# Two Helices on a Mixed Surface: Designing a Binder for UPF0200 Protein ENI53_00170

The target is the UPF0200 protein ENI53_00170, shown here as a sequence that may be only one domain of it. The site is a chemical patchwork: greasy side chains lie next to a lysine, an asparagine, a histidine and stretches of backbone that can still form hydrogen bonds. A binder has to cover the grease without leaving the polar groups unanswered. The binder here is a 65-residue minibinder that meets the site with two helices.

Every structure and every effect on binding described below comes from a computer model, not from a laboratory test. Whether any of these designs really binds is unknown.

Target sequence: MKAIAFTGLPGAGKTEAVNIAKELGIKVVSMGDEVRNETMARGFELNDSNVGRVADEMREKYGKDIWAKKCLKKIKNNEIVVIDGIRNIEEVETFKNAIRNFILIAIHASPSTRYERLMNRRRKDDSTKIEDLKKREKRELAWGIGNVIAMADIIVVNEGSLEEFREKIMEILKN

Starting design, the first template: ESAEDRELRREVLENAQRNLDESLRRMSPEERRERARVMADVLRGFLTPEQQREFYERYADLLNQ

The predicted pose of the binder on its target:
Amino acid sequence: MKAIAFTGLPGAGKTEAVNIAKELGIKVVSMGDEVRNETMARGFELNDSNVGRVADEMREKYGKDIWAKKCLKKIKNNEIVVIDGIRNIEEVETFKNAIRNFILIAIHASPSTRYERLMNRRRKDDSTKIEDLKKREKRELAWGIGNVIAMADIIVVNEGSLEEFREKIMEILKN
Amino acid sequence: ESAEDRELRREVLENAQRNLDESLRRMSPEERRERARVMADVLRGFLTPEQQREFYERYADLLNQ
């Protein structure tokens, strides 16, 4: 069993890396999906407020690694998986303790590059302001994503071309 | 900025420093330099200017030329 976890701030390229894994037919297990499943199971509408509240309530009641534990139940011993949505060090430790071959990869781009990418996506009919994107970044930092990045086994810097980035990710995922 | 917000920023900085110090122990000199620069980028938008200076001073051997 091998697990690769991608992390990174919005605009760094984490979503692209996860999508490449899906294109290769690699199973993706998402903590965000587990939060959404629990939110629906409680009868709540799927919106940012409800999803965020359920995520936090479950962490407070059952531990900061509750979503990692739920994801682990979906991983079989003889498969390669990509883990999406790690946000704190407790989740990293839970995966590392449970999965012998666990690799944490942080995808990084400078703030200027990340904000440029995020601004380019907002052009059409998008009412999202850069302030909202910065608030999302600050919230993720408050949740502890900086600590996750500090713990990463590998840093992939995504400042160059999309083609260079895809080649790096493909190499990582195939080996 | 509220007292709660100031406490949160301090906690984030201290936790990041602790985890970075632990990770740096396992790294080559080249990796240490890269990781410190990445962490400075990651935290820059969240930390006050004073806290940014504190981070840079703590890791000056890795961040300064």
């Amino acid at each position: 069993m091998k697990a690769i976890a991608f992390t990174g701030l919005p605009g760094a390229g984490k979503t692209e890396a996860v999508n490449i894994a899906k294109e290769l037919g690699i199973k993706v297990v998402s903590m965000g999906d587990e939060v959404r499943n629990e939110t629906m199971a409680r009868g709540f509408e799927l919106n940012d407020s409800n999803v965020g509240r359920v995520a936090d309530e479950m962490r407070e009641k059952y531990g900061k690694d509750i979503w990692a534990k739920k994801c682990l139940k979906k991983i079989k011993n003889n498969e390669i998986v990509v883990i999406d949505g790690i946000r704190n060090i407790e989740e990293v430790e839970t995966f590392k303790n449970a999965i012998r071959n666990f690799i944490l990869i942080a995808i990084h781009a400078s703030p200027s590059t990340r904000y440029e990418r995020l601004m380019n996506r907002r052009r059409k009919d998008d009412s999202t302001k850069i302030e909202d994107l910065k608030k999302r970044e600050k919230r993720e930092l408050a949740w502890g994503i900086g600590n996750v990045i500090a713990m990463a086994d590998i840093i992939v810097v995504n400042e160059g071309s999309l083609e260079e980035f895809r080649e790096k990710i493909m190499e990582i995922l195939k080996n | 900025e509220s007292a709660e917000d100031r406490e949160l920023r301090r906690e984030v900085l201290e936790n990041a420093q602790r985890n970075l110090d632990e990770s740096l122990r396992r790294m080559s000199p080249e990796e240490r330099r890269e990781r410190a620069r990445v962490m400075a980028d990651v935290l820059r938008g969240f930390l006050t200017p004073e806290q940014q200076r504190e981070f840079y001073e703590r890791y000056a051997d890795l961040l300064n030329q």

In the template, helix 1 of the binder runs past the target's N147 and A150, while helix 2 covers H108, P111, L141, I149 and I155. Each variant below is compared with the template of the moment, which changes only when a variant ranks better. After each set of swaps is named, pause and predict the result.

## Helix 2 over H108, L141 and I155

The first variant joins L20Y+V38A+F46R. It ranks far worse, and the template stays. In the template, binder V38 rests against target H108 and I155, F46 covers K138 and L141, and L20 only grazes A150. The model finds no reliable placement for the variant, so there are no new contacts to read. F46R sets a positive charge near the target's K138, and that repulsion may contribute.

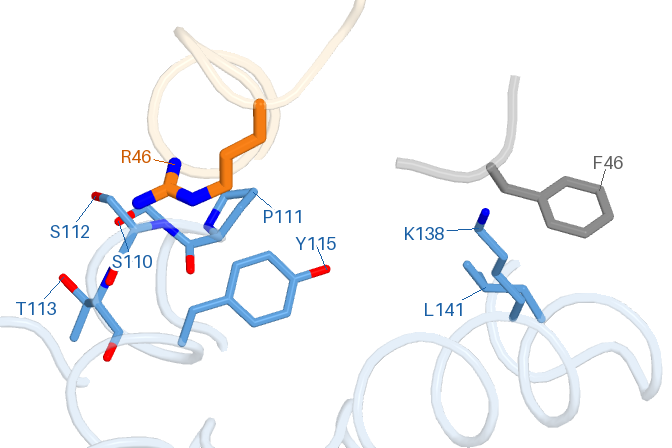
F46R laid onto the earlier design's pose, with the old side chain gray, the new one orange and target residues S110, P111, S112, T113, Y115, K138 and L141 blue. In every panel, a dashed line is a polar contact in that particular model; only those that persist from model to model count as bonds in the text.

Next comes R35Y+L43V+D41F, also on helix 2. Predicted affinity decreases sharply, and the template is kept. Binder R35 had hydrogen-bonded to the backbone of target A150 and A152 and lain against I155; D41 had hydrogen-bonded to H108 and touched P111; L43 had grazed L141. Again the model gives no dependable pose. Phenylalanine cannot replace the hydrogen bond of D41, which is a likely part of the problem.

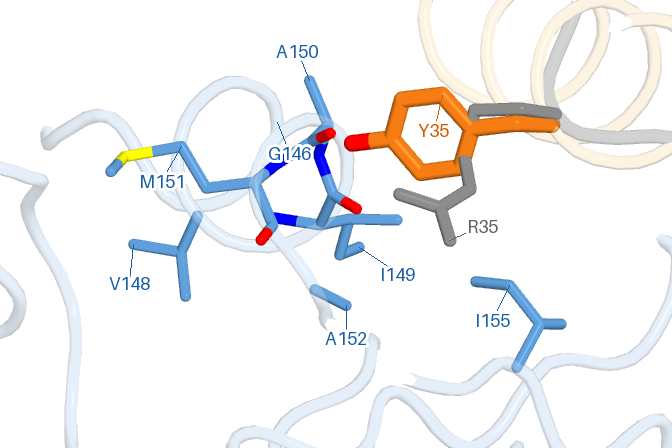
R35Y laid onto the earlier design's pose, near target residues G146, V148, I149, A150, M151, A152 and I155.

The third variant carries S23T+V38I+G45Q. It is inferior by the score, though not drastically, and is not carried forward. The whole pose shifts. Binder T23 loses the hydrogen bond that S23 made to the backbone of A150, and I38 trades H108 for V157 while keeping I155. Q45 gains P111 and a hydrogen bond to R114, and V12 and N19 pick up contacts with N147 and A150. Against that, A16 loses its backbone hydrogen bond to N147, M39 loses I149 and D41 no longer lies against H108. All three swaps add bulk, which may be what moves the binder.

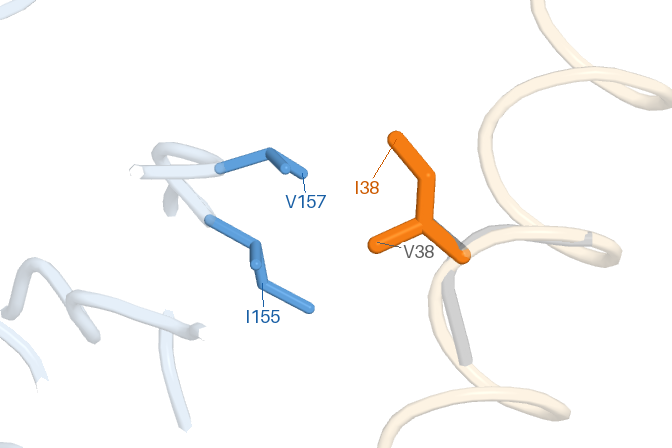
V38I, with the old binder laid onto the new pose, beside target residues I155 and V157.

The fourth variant combines L8Q+N15D+R35E. It is computed to be strongly unfavorable, so the template holds. Binder L8 and N15 sat at the margins of target A142 and N147, while R35 held the backbone near A150. No trustworthy pose emerges. R35E reverses the charge on the side chain that gripped that backbone, a plausible part of the loss, but the variant cannot separate the three swaps.

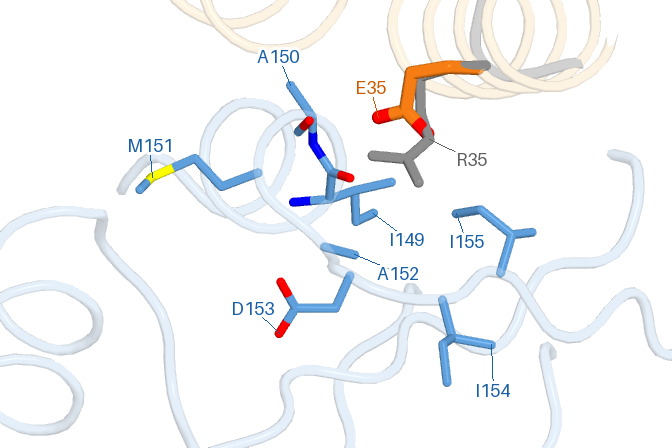
R35E laid onto the earlier design's pose, near target residues I149, A150, M151, A152, D153, I154 and I155.

The fifth is E34K+R35W+D41E. It scores about level with the template, which therefore stays. Binder W35 gives up the backbone hydrogen bonds of R35 but lies against target D153, I154 and I155. K34 adds a hydrogen bond to the backbone of I155, where E34 had made only slight contact. E41 keeps the hydrogen bond to H108 and reaches S110, yet comes near the like-charged E159. The gains and losses may simply cancel.

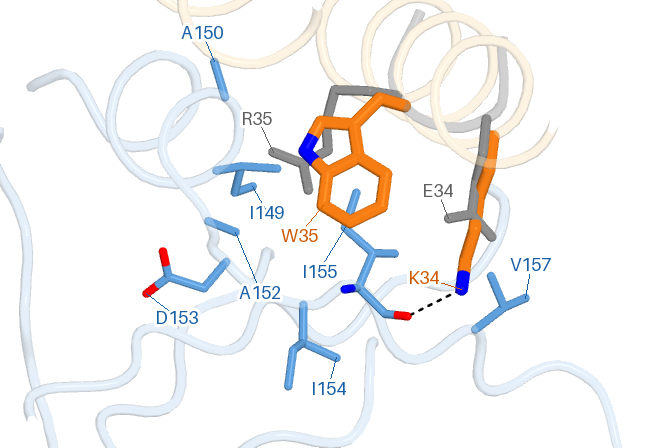
R35W and E34K beside target residues I149, A150, D153, A152, I154, I155 and V157.

## Helix 1 beside N147 and I89

Now a lone swap on helix 1, N15E. It ranks better and becomes the new template. Binder N15 had merely brushed target N147; E15 lies against it and hydrogen-bonds to it, and nearby N19 gains a hydrogen bond to the same residue. The longer side chain probably helps E15 reach. Because nothing else changed, the gain belongs to this swap.

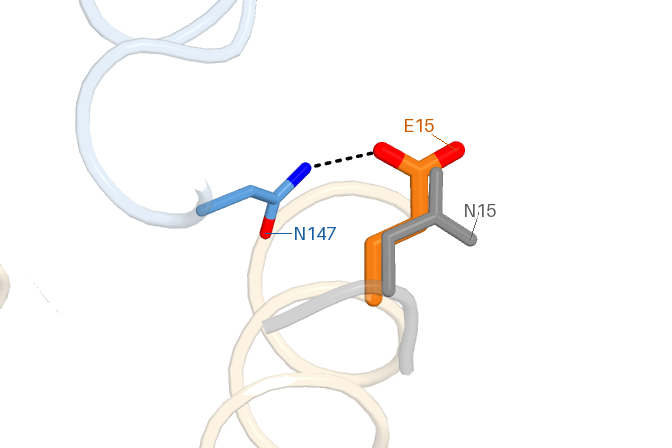
N15E beside target residue N147.

On that template, the next variant makes L8F+N19V+D41N. Predicted affinity decreases by a wide margin, and the swaps are dropped. Binder F8 still covers target A142, as L8 did. V19 touches I89 and N147 but loses the hydrogen bond to N147, and N41 keeps P111 while losing H108 altogether. Removing the negative charge at 41 may be costly, though the three swaps came together.

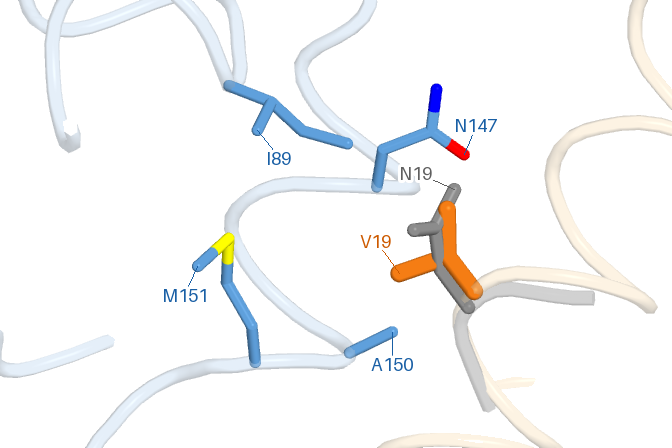
N19V beside target residues I89, N147, A150 and M151.

The following variant holds N19Y+F46A+N64D. It is superior by the score, and all three swaps pass into the template. Binder Y19 gives up the hydrogen bond of N19 to target N147 but spreads over I89, N147 and M151. A46 keeps L141 and lets go of K138. Position 64 lies in a loop with no lasting target contact before or after. The broad aromatic ring of Y19 may account for some of the gain, but this variant cannot show how much.

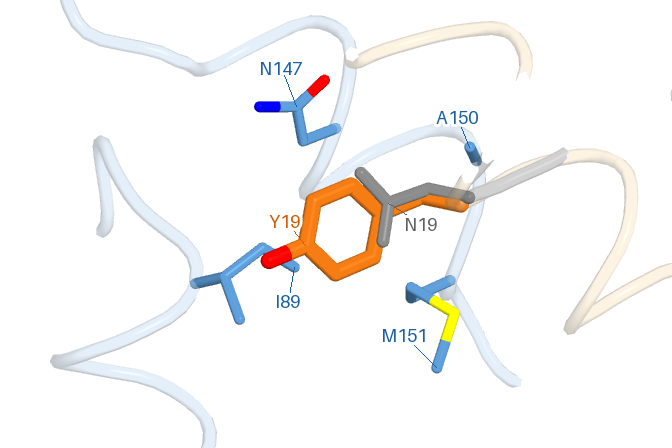
N19Y beside target residues I89, N147, A150 and M151.

## P111, M151 and the space between the helices

R44A is tested alone, at the P111 end of helix 2. It makes essentially no difference to the ranking, and the template is unchanged. Binder R44 rested against target P111, and A44 has no lasting contact. That touch probably contributes little.

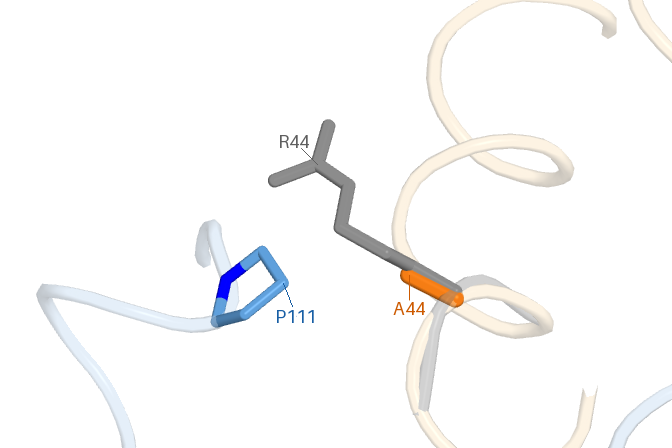
R44A beside target residue P111.

Y19M, again alone, returns to helix 1. It ranks far worse and is set aside. Binder M19 meets the same target residues as Y19 did, I89, N147 and M151, so the list of contacts does not explain the drop. What has gone is an aromatic ring with a polar hydroxyl, and that may be what matters.

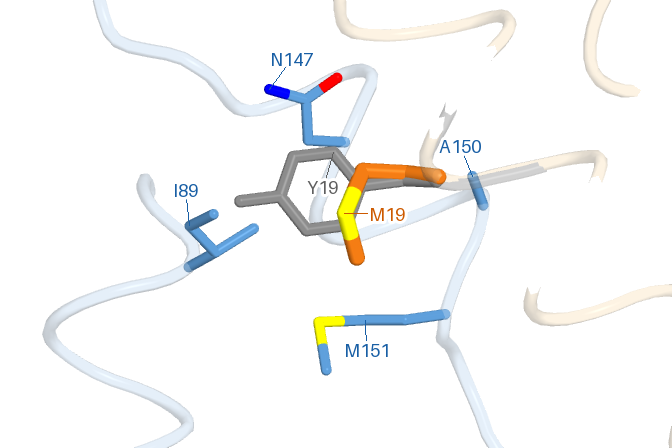
Y19M beside target residues I89, N147, A150 and M151.

Three helix 1 swaps follow, R9E+S23V+R26Q. Together they are computed to be strongly unfavorable, and the template stands. Binder E9 forms a salt bridge with target K138, where R9 had placed a like charge. V23 exchanges the hydrogen bond of S23 to the backbone of A150 for contact with M151, Q26 loses a faint touch on M151, and R35 loses a hydrogen bond to the backbone of I149. An apparently better charge pairing does not rescue the set, and the contacts do not show which swap does the harm.

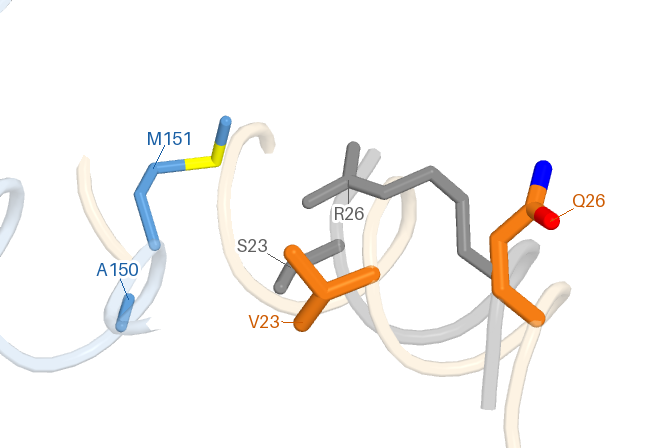
S23V and R26Q beside target residues A150 and M151.

S23W then changes position 23 by itself. Predicted affinity decreases greatly, so S23 remains. Binder W23 lies against target M151 but loses the hydrogen bond to A150. R35 also loses its bond to the backbone of I149, and A46 its contact with L141. Tryptophan is probably too large for this spot.

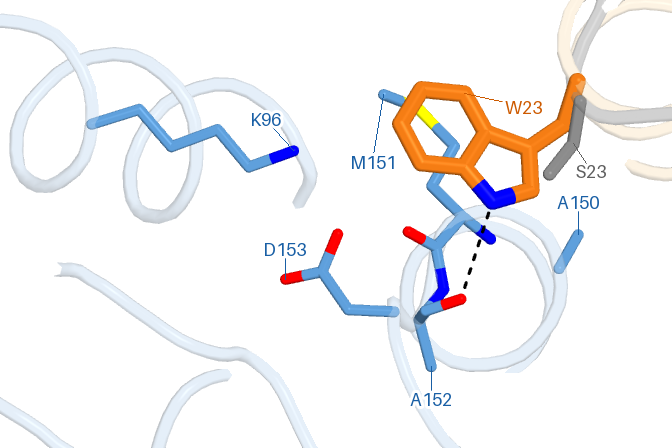
S23W beside target residues K96, A150, M151, A152 and D153.

## V38, D41 and the reach toward A142

V38G is a single swap in the middle of helix 2. It is far inferior by the score, and the template keeps its valine. Binder V38 rests against target H108 and I155; with glycine the model no longer settles on a credible pose. Glycine has no side chain to cover those residues, which likely explains much of the loss.

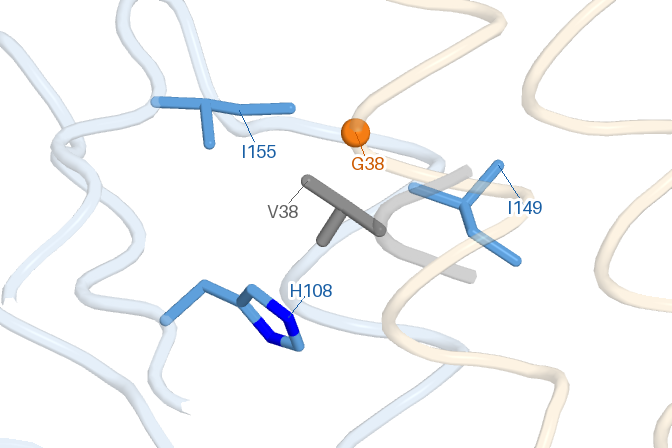
V38G laid near target residues H108, I149 and I155.

The next variant brings E15Y+Y19L+D41E. It ranks far worse and goes no further. Binder Y15 trades the hydrogen bond to target N147 for contact with I89. L19 loses I89 and gains A150, and E41 keeps H108 but leaves P111 and approaches E159. R35 loses its bond to I149, and M39 its contact with G146. Losing the aromatic ring at 19 may well hurt, as in Y19M, but the other two swaps could share the blame.

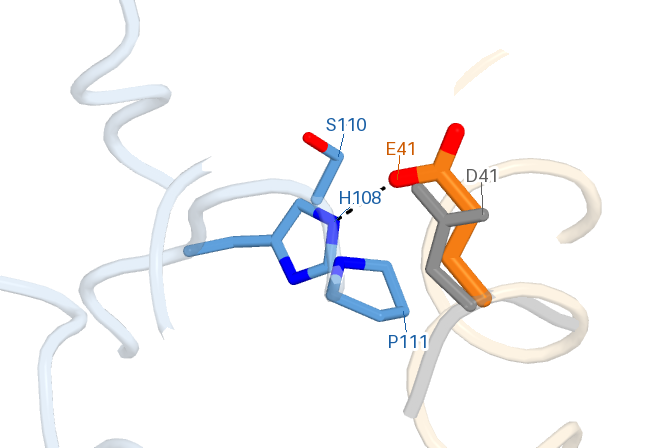
D41E beside target residues H108, S110 and P111.

E11R+A16G+S23A all fall on helix 1. The variant is computed to be favorable, and it becomes the template. Binder R11 hydrogen-bonds to the backbone of target A142, where E11 made no lasting contact. G16 only skims N147, losing the backbone hydrogen bond of A16. A23 gives up the bond of S23 to A150 and lies against M151. The contacts do not say which swap earns the gain, though a small residue at 23 is evidently accommodated.

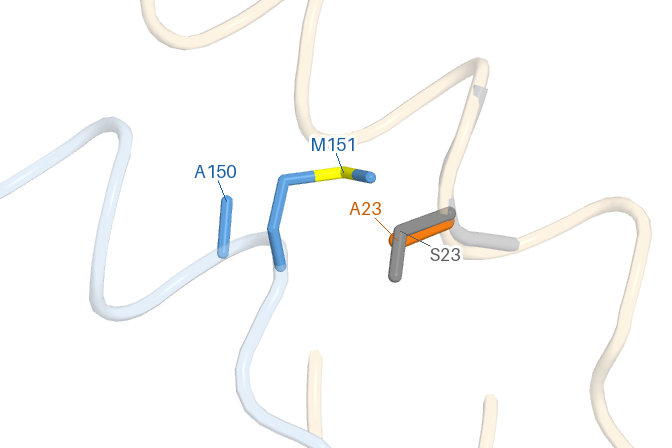
S23A beside target residues A150 and M151.

L8M+R9K+R35I spans both helices. It ranks worse, by a moderate step, and the template survives. Binder M8 keeps target A142 and adds K138, while K9 still faces K138 with a like charge. I35 keeps I155 but loses A150 and all the hydrogen bonds of R35 to the backbone of I149, A150 and A152. E22 and A23 also lose M151. Isoleucine's side chain cannot form those bonds, and nothing else in this set replaces them, a likely source of the loss.

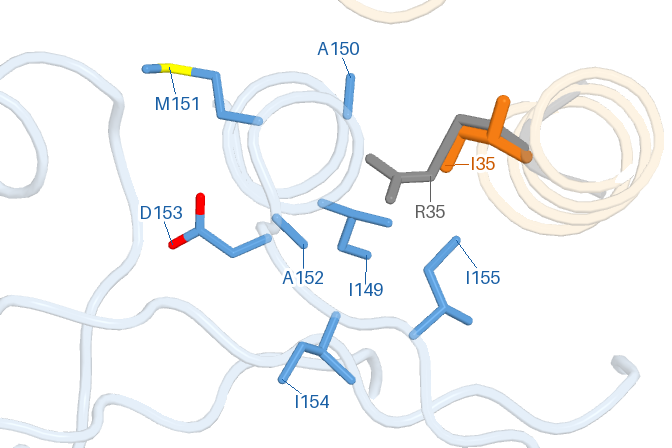
R35I beside target residues I149, A150, M151, A152, D153, I154 and I155.

Q17M swaps one helix 1 residue. The score barely registers it, and the template is retained. Neither binder Q17 nor M17 has a lasting target contact. A46 loses its touch on target L141 without a visible penalty, so that touch may matter little.

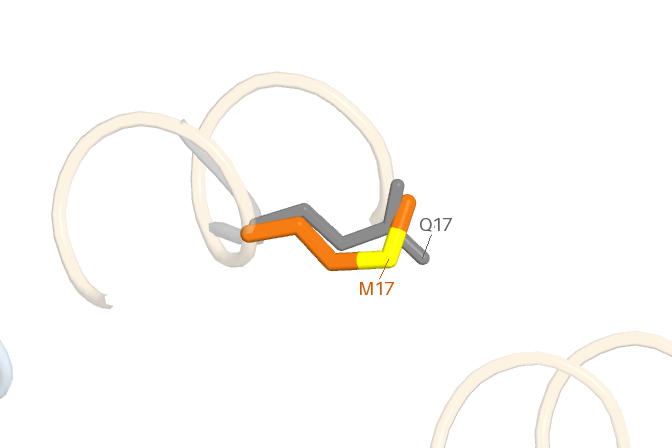
Q17M, with no target residue close enough to be drawn.

R11K also stands alone. It is computed to be neutral, leaving R11 in place. Binder K11 loses the hydrogen bond to the backbone of target A142 and sits near K64, a like charge. The bond made by R11 is therefore probably not essential.

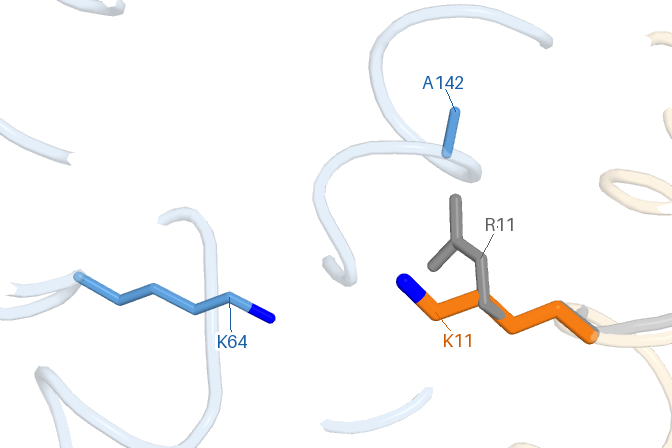
R11K beside target residues K64 and A142.

## The finished interface

The best design is the template that took in E11R+A16G+S23A, on top of N15E and N19Y+F46A+N64D. It ranks far better than the starting design, and its modelled interface is a confident one.

Final design: ESAEDRELRRRVLEEGQRYLDEALRRMSPEERRERARVMADVLRGALTPEQQREFYERYADLLDQ

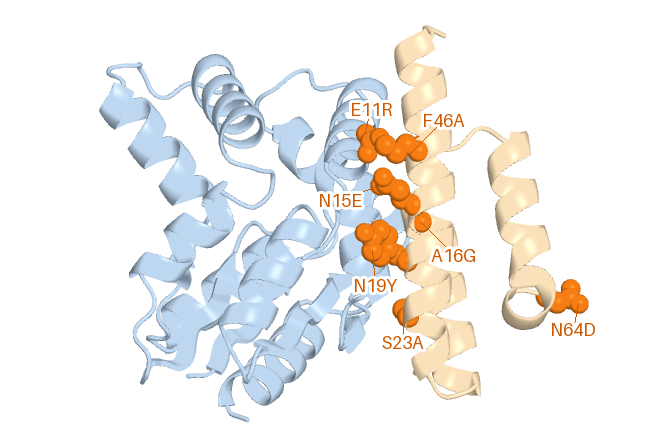
The whole final complex, with the target pale blue, the binder pale orange and the side chains that differ from the start shown as orange spheres.

## What this target wants from a binder

On helix 1, the predictions favor a glutamate at 15 to engage target N147, the clearest single gain. At 19 they favor tyrosine over I89, N147 and M151: methionine alone is much worse despite matching contacts, and valine and leucine appear only in losing sets. Position 23 seems to want something small. Tryptophan alone fails badly, threonine and valine sit in losing sets, and alanine belongs to a winning one.

On helix 2, they favor valine at 38 against H108 and I155. Glycine alone is far worse, while alanine and isoleucine lost only in company. Position 41 appears to need an acid for H108: phenylalanine and asparagine came in sets that lost heavily, whereas glutamate kept the bond but gave mixed results. Arginine at 35 suits the exposed backbone from I149 to A152. Tyrosine, glutamate and isoleucine all featured in losing sets, and tryptophan held level only alongside other swaps. At 46, alanine came with a gain and arginine, close to K138, with a large loss.

Other positions look forgiving. Binder R44 can become alanine, Q17 methionine and R11 lysine with little predicted change. Position 8 remains open, since each of its swaps came with others. So does position 9, where even a salt bridge to K138 arrived in a losing set. The predictions favor avoiding bulk at 23, an empty space at 38 and a nonaromatic side chain at 19. They also teach caution: a longer list of contacts does not guarantee a better rank.